Side-chain substitutions in a minibinder against a putative beta-D-galactosidase

The target is a putative beta-D-galactosidase from Paenibacillus, or possibly one domain of it.

Target sequence: MIVATLEQEERYRHIHPQFMQAFLFLQQTSQAELAEGKYEIDGQQVYALVQEYDTKPEAECGWESHREYIDIQYIVSGREQINYAPLNQLTGGSDYVADKDKINYESSVSPGSSLQLGAGQFAVFFPEDGHQACIRSGQTEHVKKMVIKVKI

Starting binder sequence: YSEERRAEVREMMAEARRALASLFRETGDEKLFRRTANAMKREVMREAKGDAARRAEAEERFSFFIRVFAKNPDNFARLRRQ

All structures and binding effects described here are computed rather than measured, and they may be mistaken.

The first variant has tyrosine in place of Glu60, which lies in the binder's third helix against target Leu24. In this variant, the predicted interaction with the target is preserved. The ring reaches target Met20 as well as Leu24, but the added nonpolar contact brings no evident gain, and the starting design remains the parent sequence.

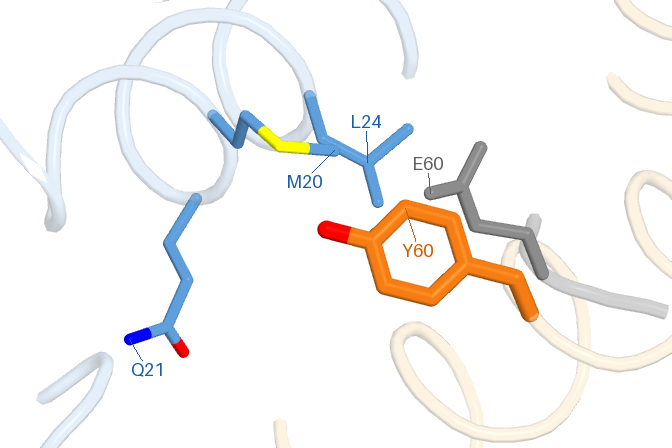
Tyrosine in place of Glu60 near target Met20, Gln21 and Leu24, with the old side chain gray, the new one orange and target residues blue. Dashes in these pictures mark polar contacts in a single prediction; the description keeps to bonds found in a majority of the models.

Lysine in place of Arg17 is combined with phenylalanine in place of Arg67. Arg17, in the first helix, hydrogen bonds to the backbone of target Gln28, and Arg67, in the third, to target Gln21 and the Ile41 backbone. With this pair, affinity will probably fall sharply. The binder can no longer be placed reliably. Phenylalanine cannot reproduce arginine's hydrogen bonds, although either substitution could be responsible.

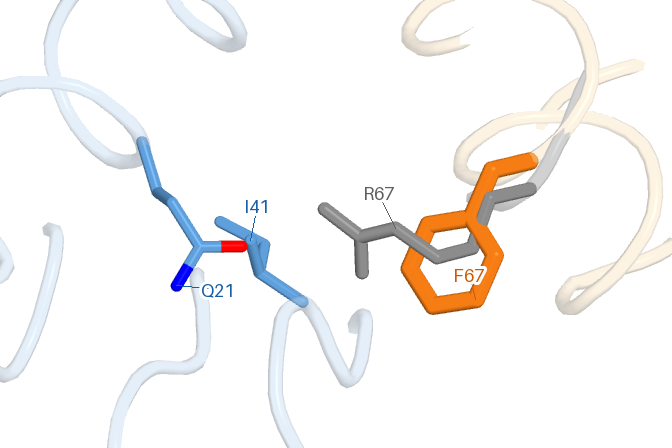
Phenylalanine in place of Arg67, overlaid on the parent pose near target Gln21 and Ile41.

Histidine in place of Phe64 alters a third-helix ring that rests among target Gln21, Leu24, Phe25, Gln28 and Ile41. The change seems, by prediction, to hurt greatly. No dependable binding arrangement emerges, probably because a smaller, polar ring is a poor match for this largely hydrophobic patch.

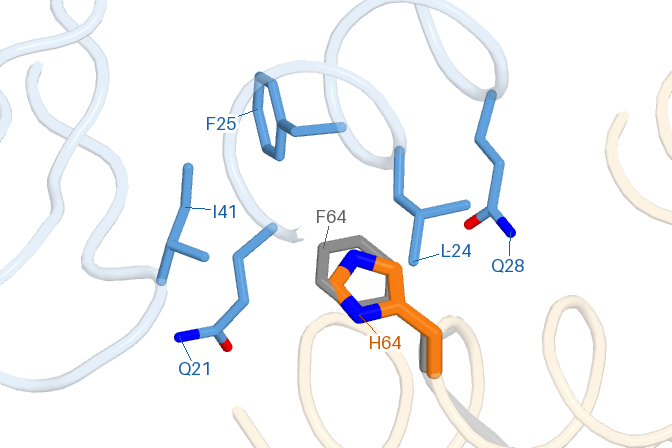
Histidine in place of Phe64, overlaid on the parent pose among target Gln21, Leu24, Phe25, Gln28 and Ile41.

Valine in place of Arg17, which contacts target Gln28, is paired with alanine in place of Arg25, which has no persistent partner on the target. The pair helps predicted binding. Val17 lies against Gln28 without the hydrogen bond, while binder Arg10 and Met13 now meet target Gln27 and Gln28, respectively. Ala25 stays out of contact. A shorter residue at 17 may let the first helix settle closer, though the effects cannot be separated. Both substitutions enter the parent sequence.

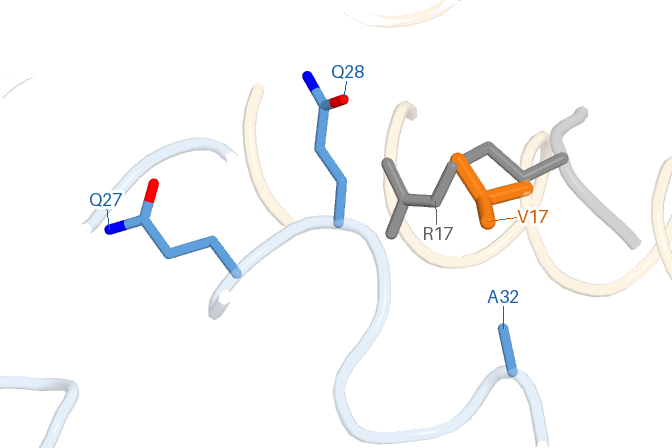
Valine in place of Arg17 beside target Gln27, Gln28 and Ala32.

Glutamine in place of Glu3 removes a first-helix negative charge close to target Glu10. In this variant, the modelled interaction is essentially unchanged. Gln3 only grazes Glu10, and the repulsion it relieves appears to cost little. Glu3 is retained.

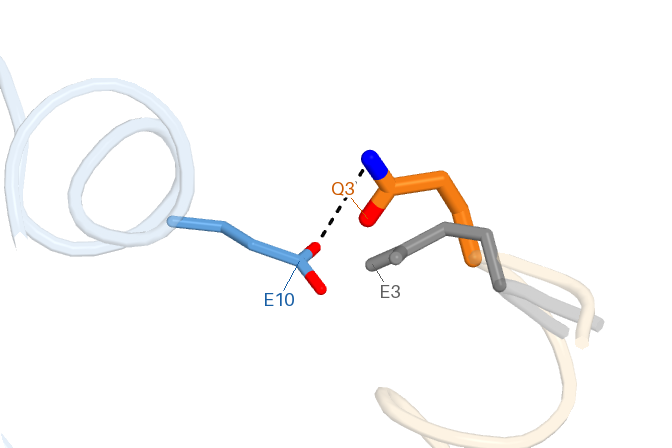
Glutamine in place of Glu3 near target Glu10.

Arginine in place of Glu3 reverses that charge, and accompanies lysine in place of Val17, the residue against target Gln28. With these substitutions, affinity is expected to decrease. Arg3 forms a salt bridge with target Glu10 and Lys17 hydrogen bonds to the Gln28 backbone, but binder Arg10 and Met13 lose their contacts. This fits the idea that a long residue at 17 holds the helix away, without excluding an effect of Arg3.

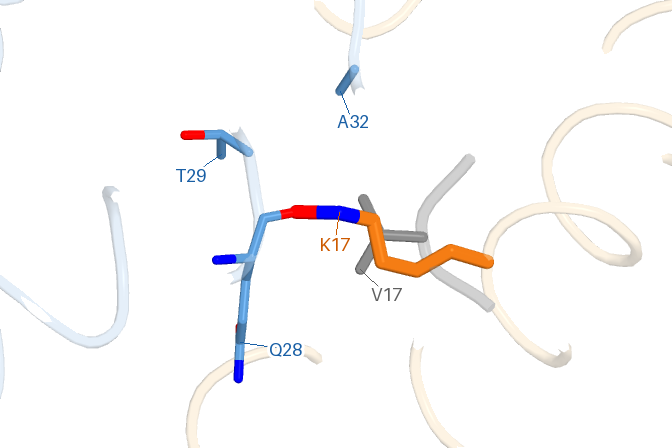
Lysine in place of Val17 beside target Gln28, Thr29 and Ala32.

Methionine in place of Arg78 alters a fourth-helix residue that touches target Tyr39 and hydrogen bonds to the Lys38 backbone. The change seems to do nothing to computed binding. Met78 lies against target Gly37 and Tyr39, so nonpolar contact may offset the missing bond. The parent sequence keeps arginine.

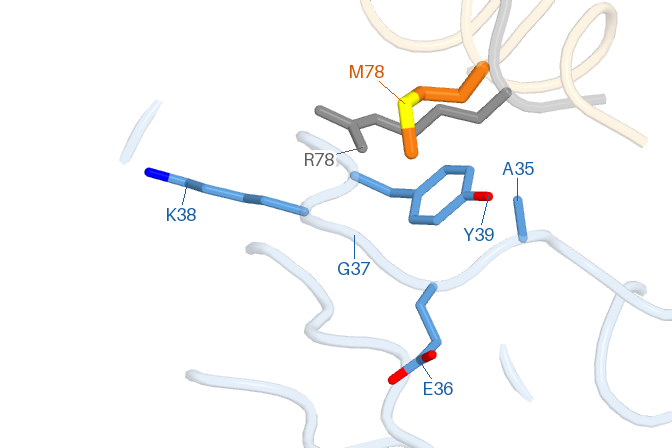
Methionine in place of Arg78 along target Ala35 to Tyr39.

Serine in place of Leu79 shortens a fourth-helix side chain that only brushes target Leu34. The change helps predicted binding greatly. Ser79 sits against Leu34 and hydrogen bonds to the backbone of target Ala35. Elsewhere, binder Val17 reaches target Thr29 and binder Lys71 engages target Glu40 and the Ile41 backbone, while binder Arg67 gives up its hydrogen bonds. A small polar residue plausibly fits the exposed backbone of this loop and lets the binder reseat. Ser79 joins the parent sequence.

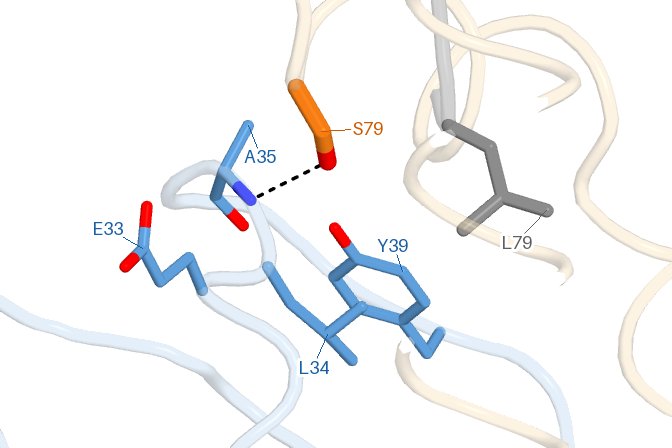
Serine in place of Leu79 near target Glu33, Leu34, Ala35 and Tyr39, with the old binder overlaid on the new pose.

Asparagine in place of Arg18 is combined with glutamine in place of Asn75. Arg18, in the first helix, touches target Ala32; Asn75, in the fourth, touches target Tyr39 and hydrogen bonds to the Lys38 backbone. In this variant, the predicted interaction is weakened. Asn18 scarcely reaches the target, and Gln75 keeps Tyr39 but bonds to the backbone of target Glu36 instead. Either altered reach could account for the loss.

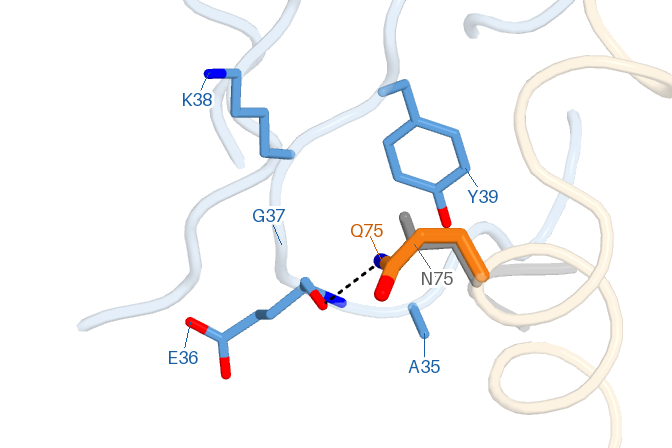
Glutamine in place of Asn75 along target Ala35 to Tyr39.

Leucine in place of Ala14 enlarges a first-helix residue in marginal contact with target Gln27 and Gln28. With this substitution, affinity will probably drop steeply. Leu14 finds no lasting contact, and binder Val17 leaves target Thr29. The added bulk may prevent the helix from approaching closely.

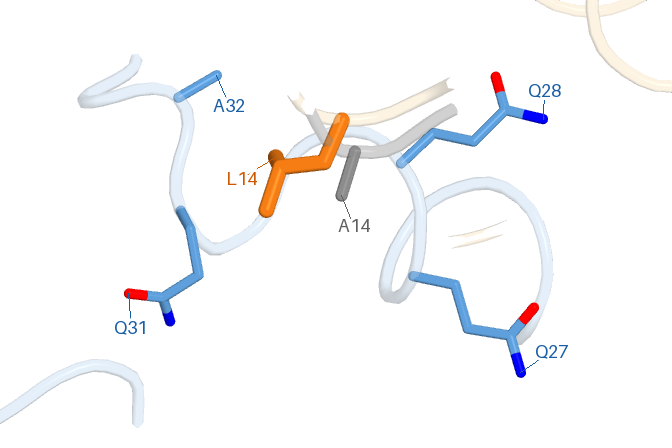
Leucine in place of Ala14 near target Gln27, Gln28, Gln31 and Ala32.

Leucine in place of Arg10 changes the first-helix residue lying against target Gln27. The change appears to hurt modelled binding badly. The binder's position becomes uncertain. A long, polar side chain may suit this glutamine better, although the parent's modest contact hardly explains so large an effect.

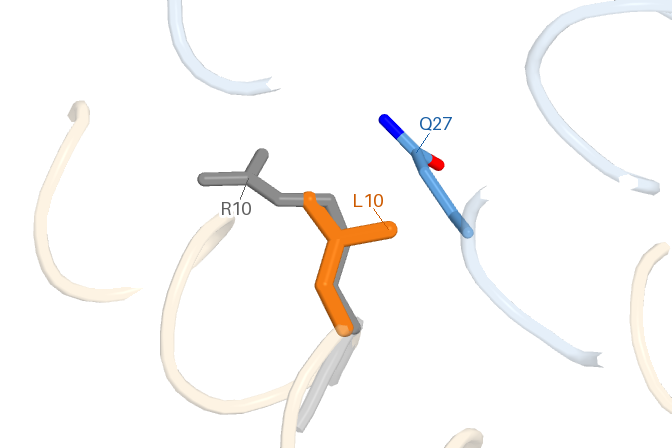
Leucine in place of Arg10, overlaid on the parent pose near target Gln27.

Glutamine in place of Arg6 neutralizes the first-helix residue that forms a salt bridge with target Glu10. The change is strongly detrimental to predicted binding. Gln6 has no stable partner, the binder shifts, and its Arg10 and Met13 leave the target. The salt bridge probably anchors this end of the helix.

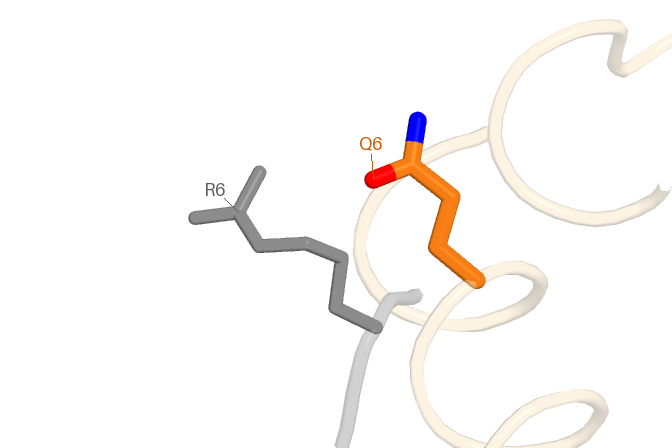
Glutamine in place of Arg6, with the old binder overlaid on the new pose.

Asparagine in place of Arg18, which meets target Ala32, is now paired with tyrosine in place of Glu60, which skims target Met20 and Leu24. In this variant, the computed interaction is weakened. Asn18 still touches Ala32 and Tyr60 rests on Leu24, while binder Lys71 loses its bond to the target Ile41 backbone. Because Tyr60 alone is neutral in the starting design, and both Asn18 variants fare worse, suspicion falls on position 18, though the contacts offer no clear mechanism.

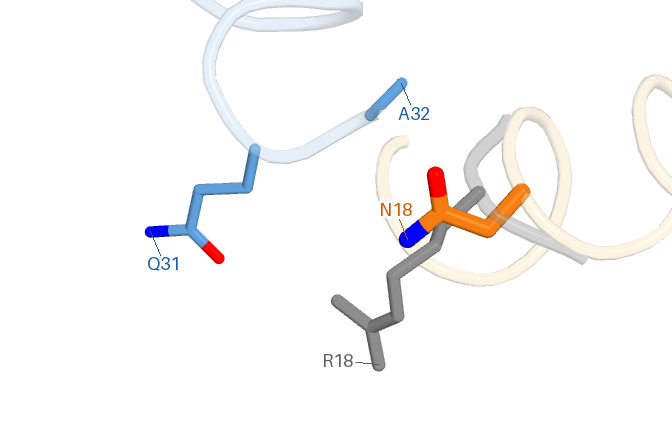
Asparagine in place of Arg18 near target Gln31 and Ala32.

Leucine in place of Phe76 removes a fourth-helix ring that lies against target Leu34 and Tyr39. With this substitution, affinity is expected to decrease greatly. Leu76 maintains no contact with the target, and binder Val17 and Lys71 slip from target Thr29 and Glu40, respectively. Hydrophobicity alone seems insufficient here; the site probably needs the ring's reach and flat face.

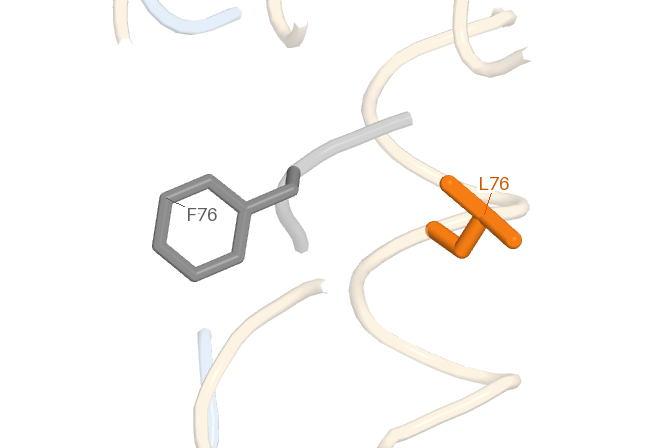
Leucine in place of Phe76, with the old binder overlaid on the new pose.

Serine in place of Phe65 shrinks the third-helix residue covering target Thr29. The change seems to hurt predicted binding severely. Ser65 hydrogen bonds to target Gln28, but binder Met13 loses Gln28 and binder Val17 loses Thr29. The large nonpolar ring may support these first-helix contacts in addition to making its own.

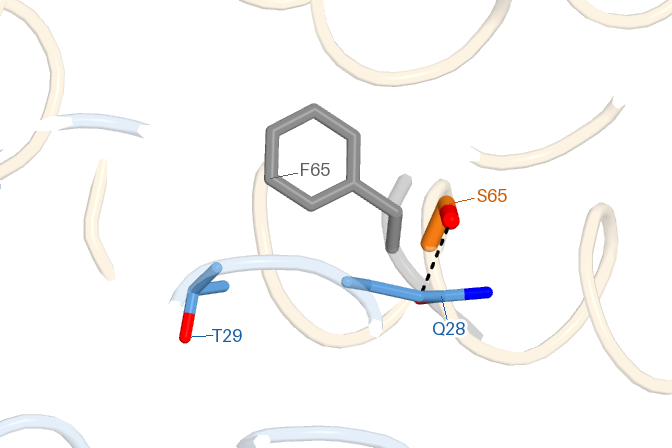
Serine in place of Phe65 beside target Gln28 and Thr29.

Tyrosine in place of Glu60, at the fringe of target Met20 and Leu24, is combined with histidine in place of Phe65, which contacts target Thr29. The pair greatly impairs modelled binding. Tyr60 meets both of its neighbours, but His65 lies against target Gln28 rather than Thr29, and binder Met13 and Val17 lose the same contacts as with Ser65. That resemblance suggests that a polar residue at 65, even an aromatic one, is the likelier cause.

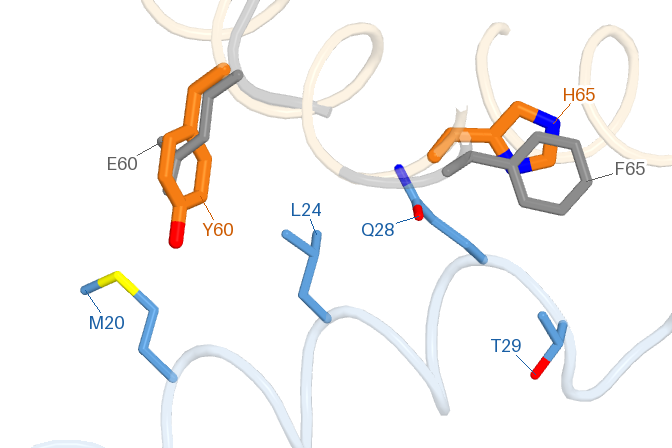
Tyrosine in place of Glu60 and histidine in place of Phe65, with target Met20, Leu24, Gln28 and Thr29.

Leucine in place of Ala14 is combined with leucine in place of Ala21. These first-helix alanines lightly touch the target, Ala14 at Gln27 and Gln28 and Ala21 at Ala32. In this variant, the predicted interaction is much weakened. Leu14 now contacts Gln28 and Leu21 grazes target Ala32 and Leu34, but binder Arg10, Val17 and Lys71 all lose contacts. Leu14 alone gives a large loss, so crowding there may suffice, leaving the effect of Leu21 unresolved.

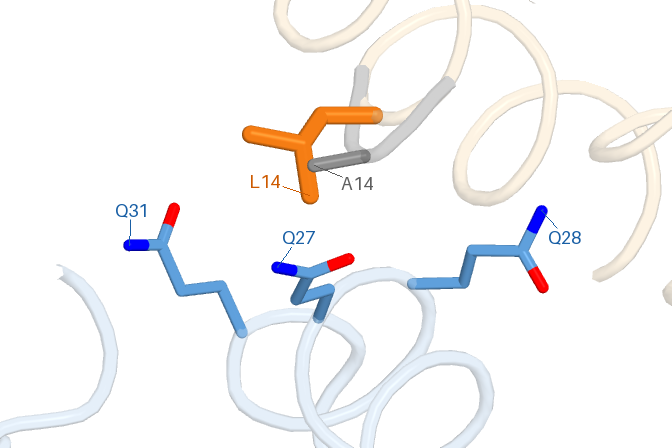
Leucine in place of Ala14 near target Gln27, Gln28 and Gln31.

The best design overall has valine in place of Arg17, alanine in place of Arg25 and serine in place of Leu79. It is predicted to bind far better than the starting design, with a confidently modelled interface.

Final binder sequence: YSEERRAEVREMMAEAVRALASLFAETGDEKLFRRTANAMKREVMREAKGDAARRAEAEERFSFFIRVFAKNPDNFARSRRQ

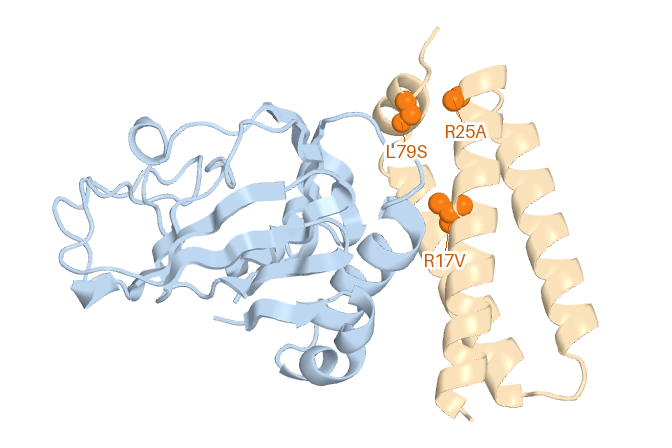
The final complex, with the target pale blue, the binder pale orange and side chains that differ from the start as orange spheres.

The predictions favor a binder that covers the target's nonpolar surfaces with phenylalanines: Phe64 against Leu24, Phe25 and Ile41, Phe65 against Thr29, and Phe76 against Leu34 and Tyr39. Around these, they favor a positive Arg6 opposite target Glu10, a long polar Arg10 beside target Gln27, and a small polar Ser79 at the backbone of target Ala35. Compact residues at binder positions 14 and 17 appear to suit the surface around target Gln28, and Arg18 and Asn75 are best retained, although the evidence for 17, 18 and 75 comes from paired substitutions. Binder positions 3, 60 and 78 tolerate glutamine, tyrosine and methionine, respectively, without predicted benefit. The predictions disfavor smaller or more polar replacements for the three phenylalanines, added bulk at 14, loss of arginine at 6 or 10, and new polar bonds gained at the expense of close contact along the first helix.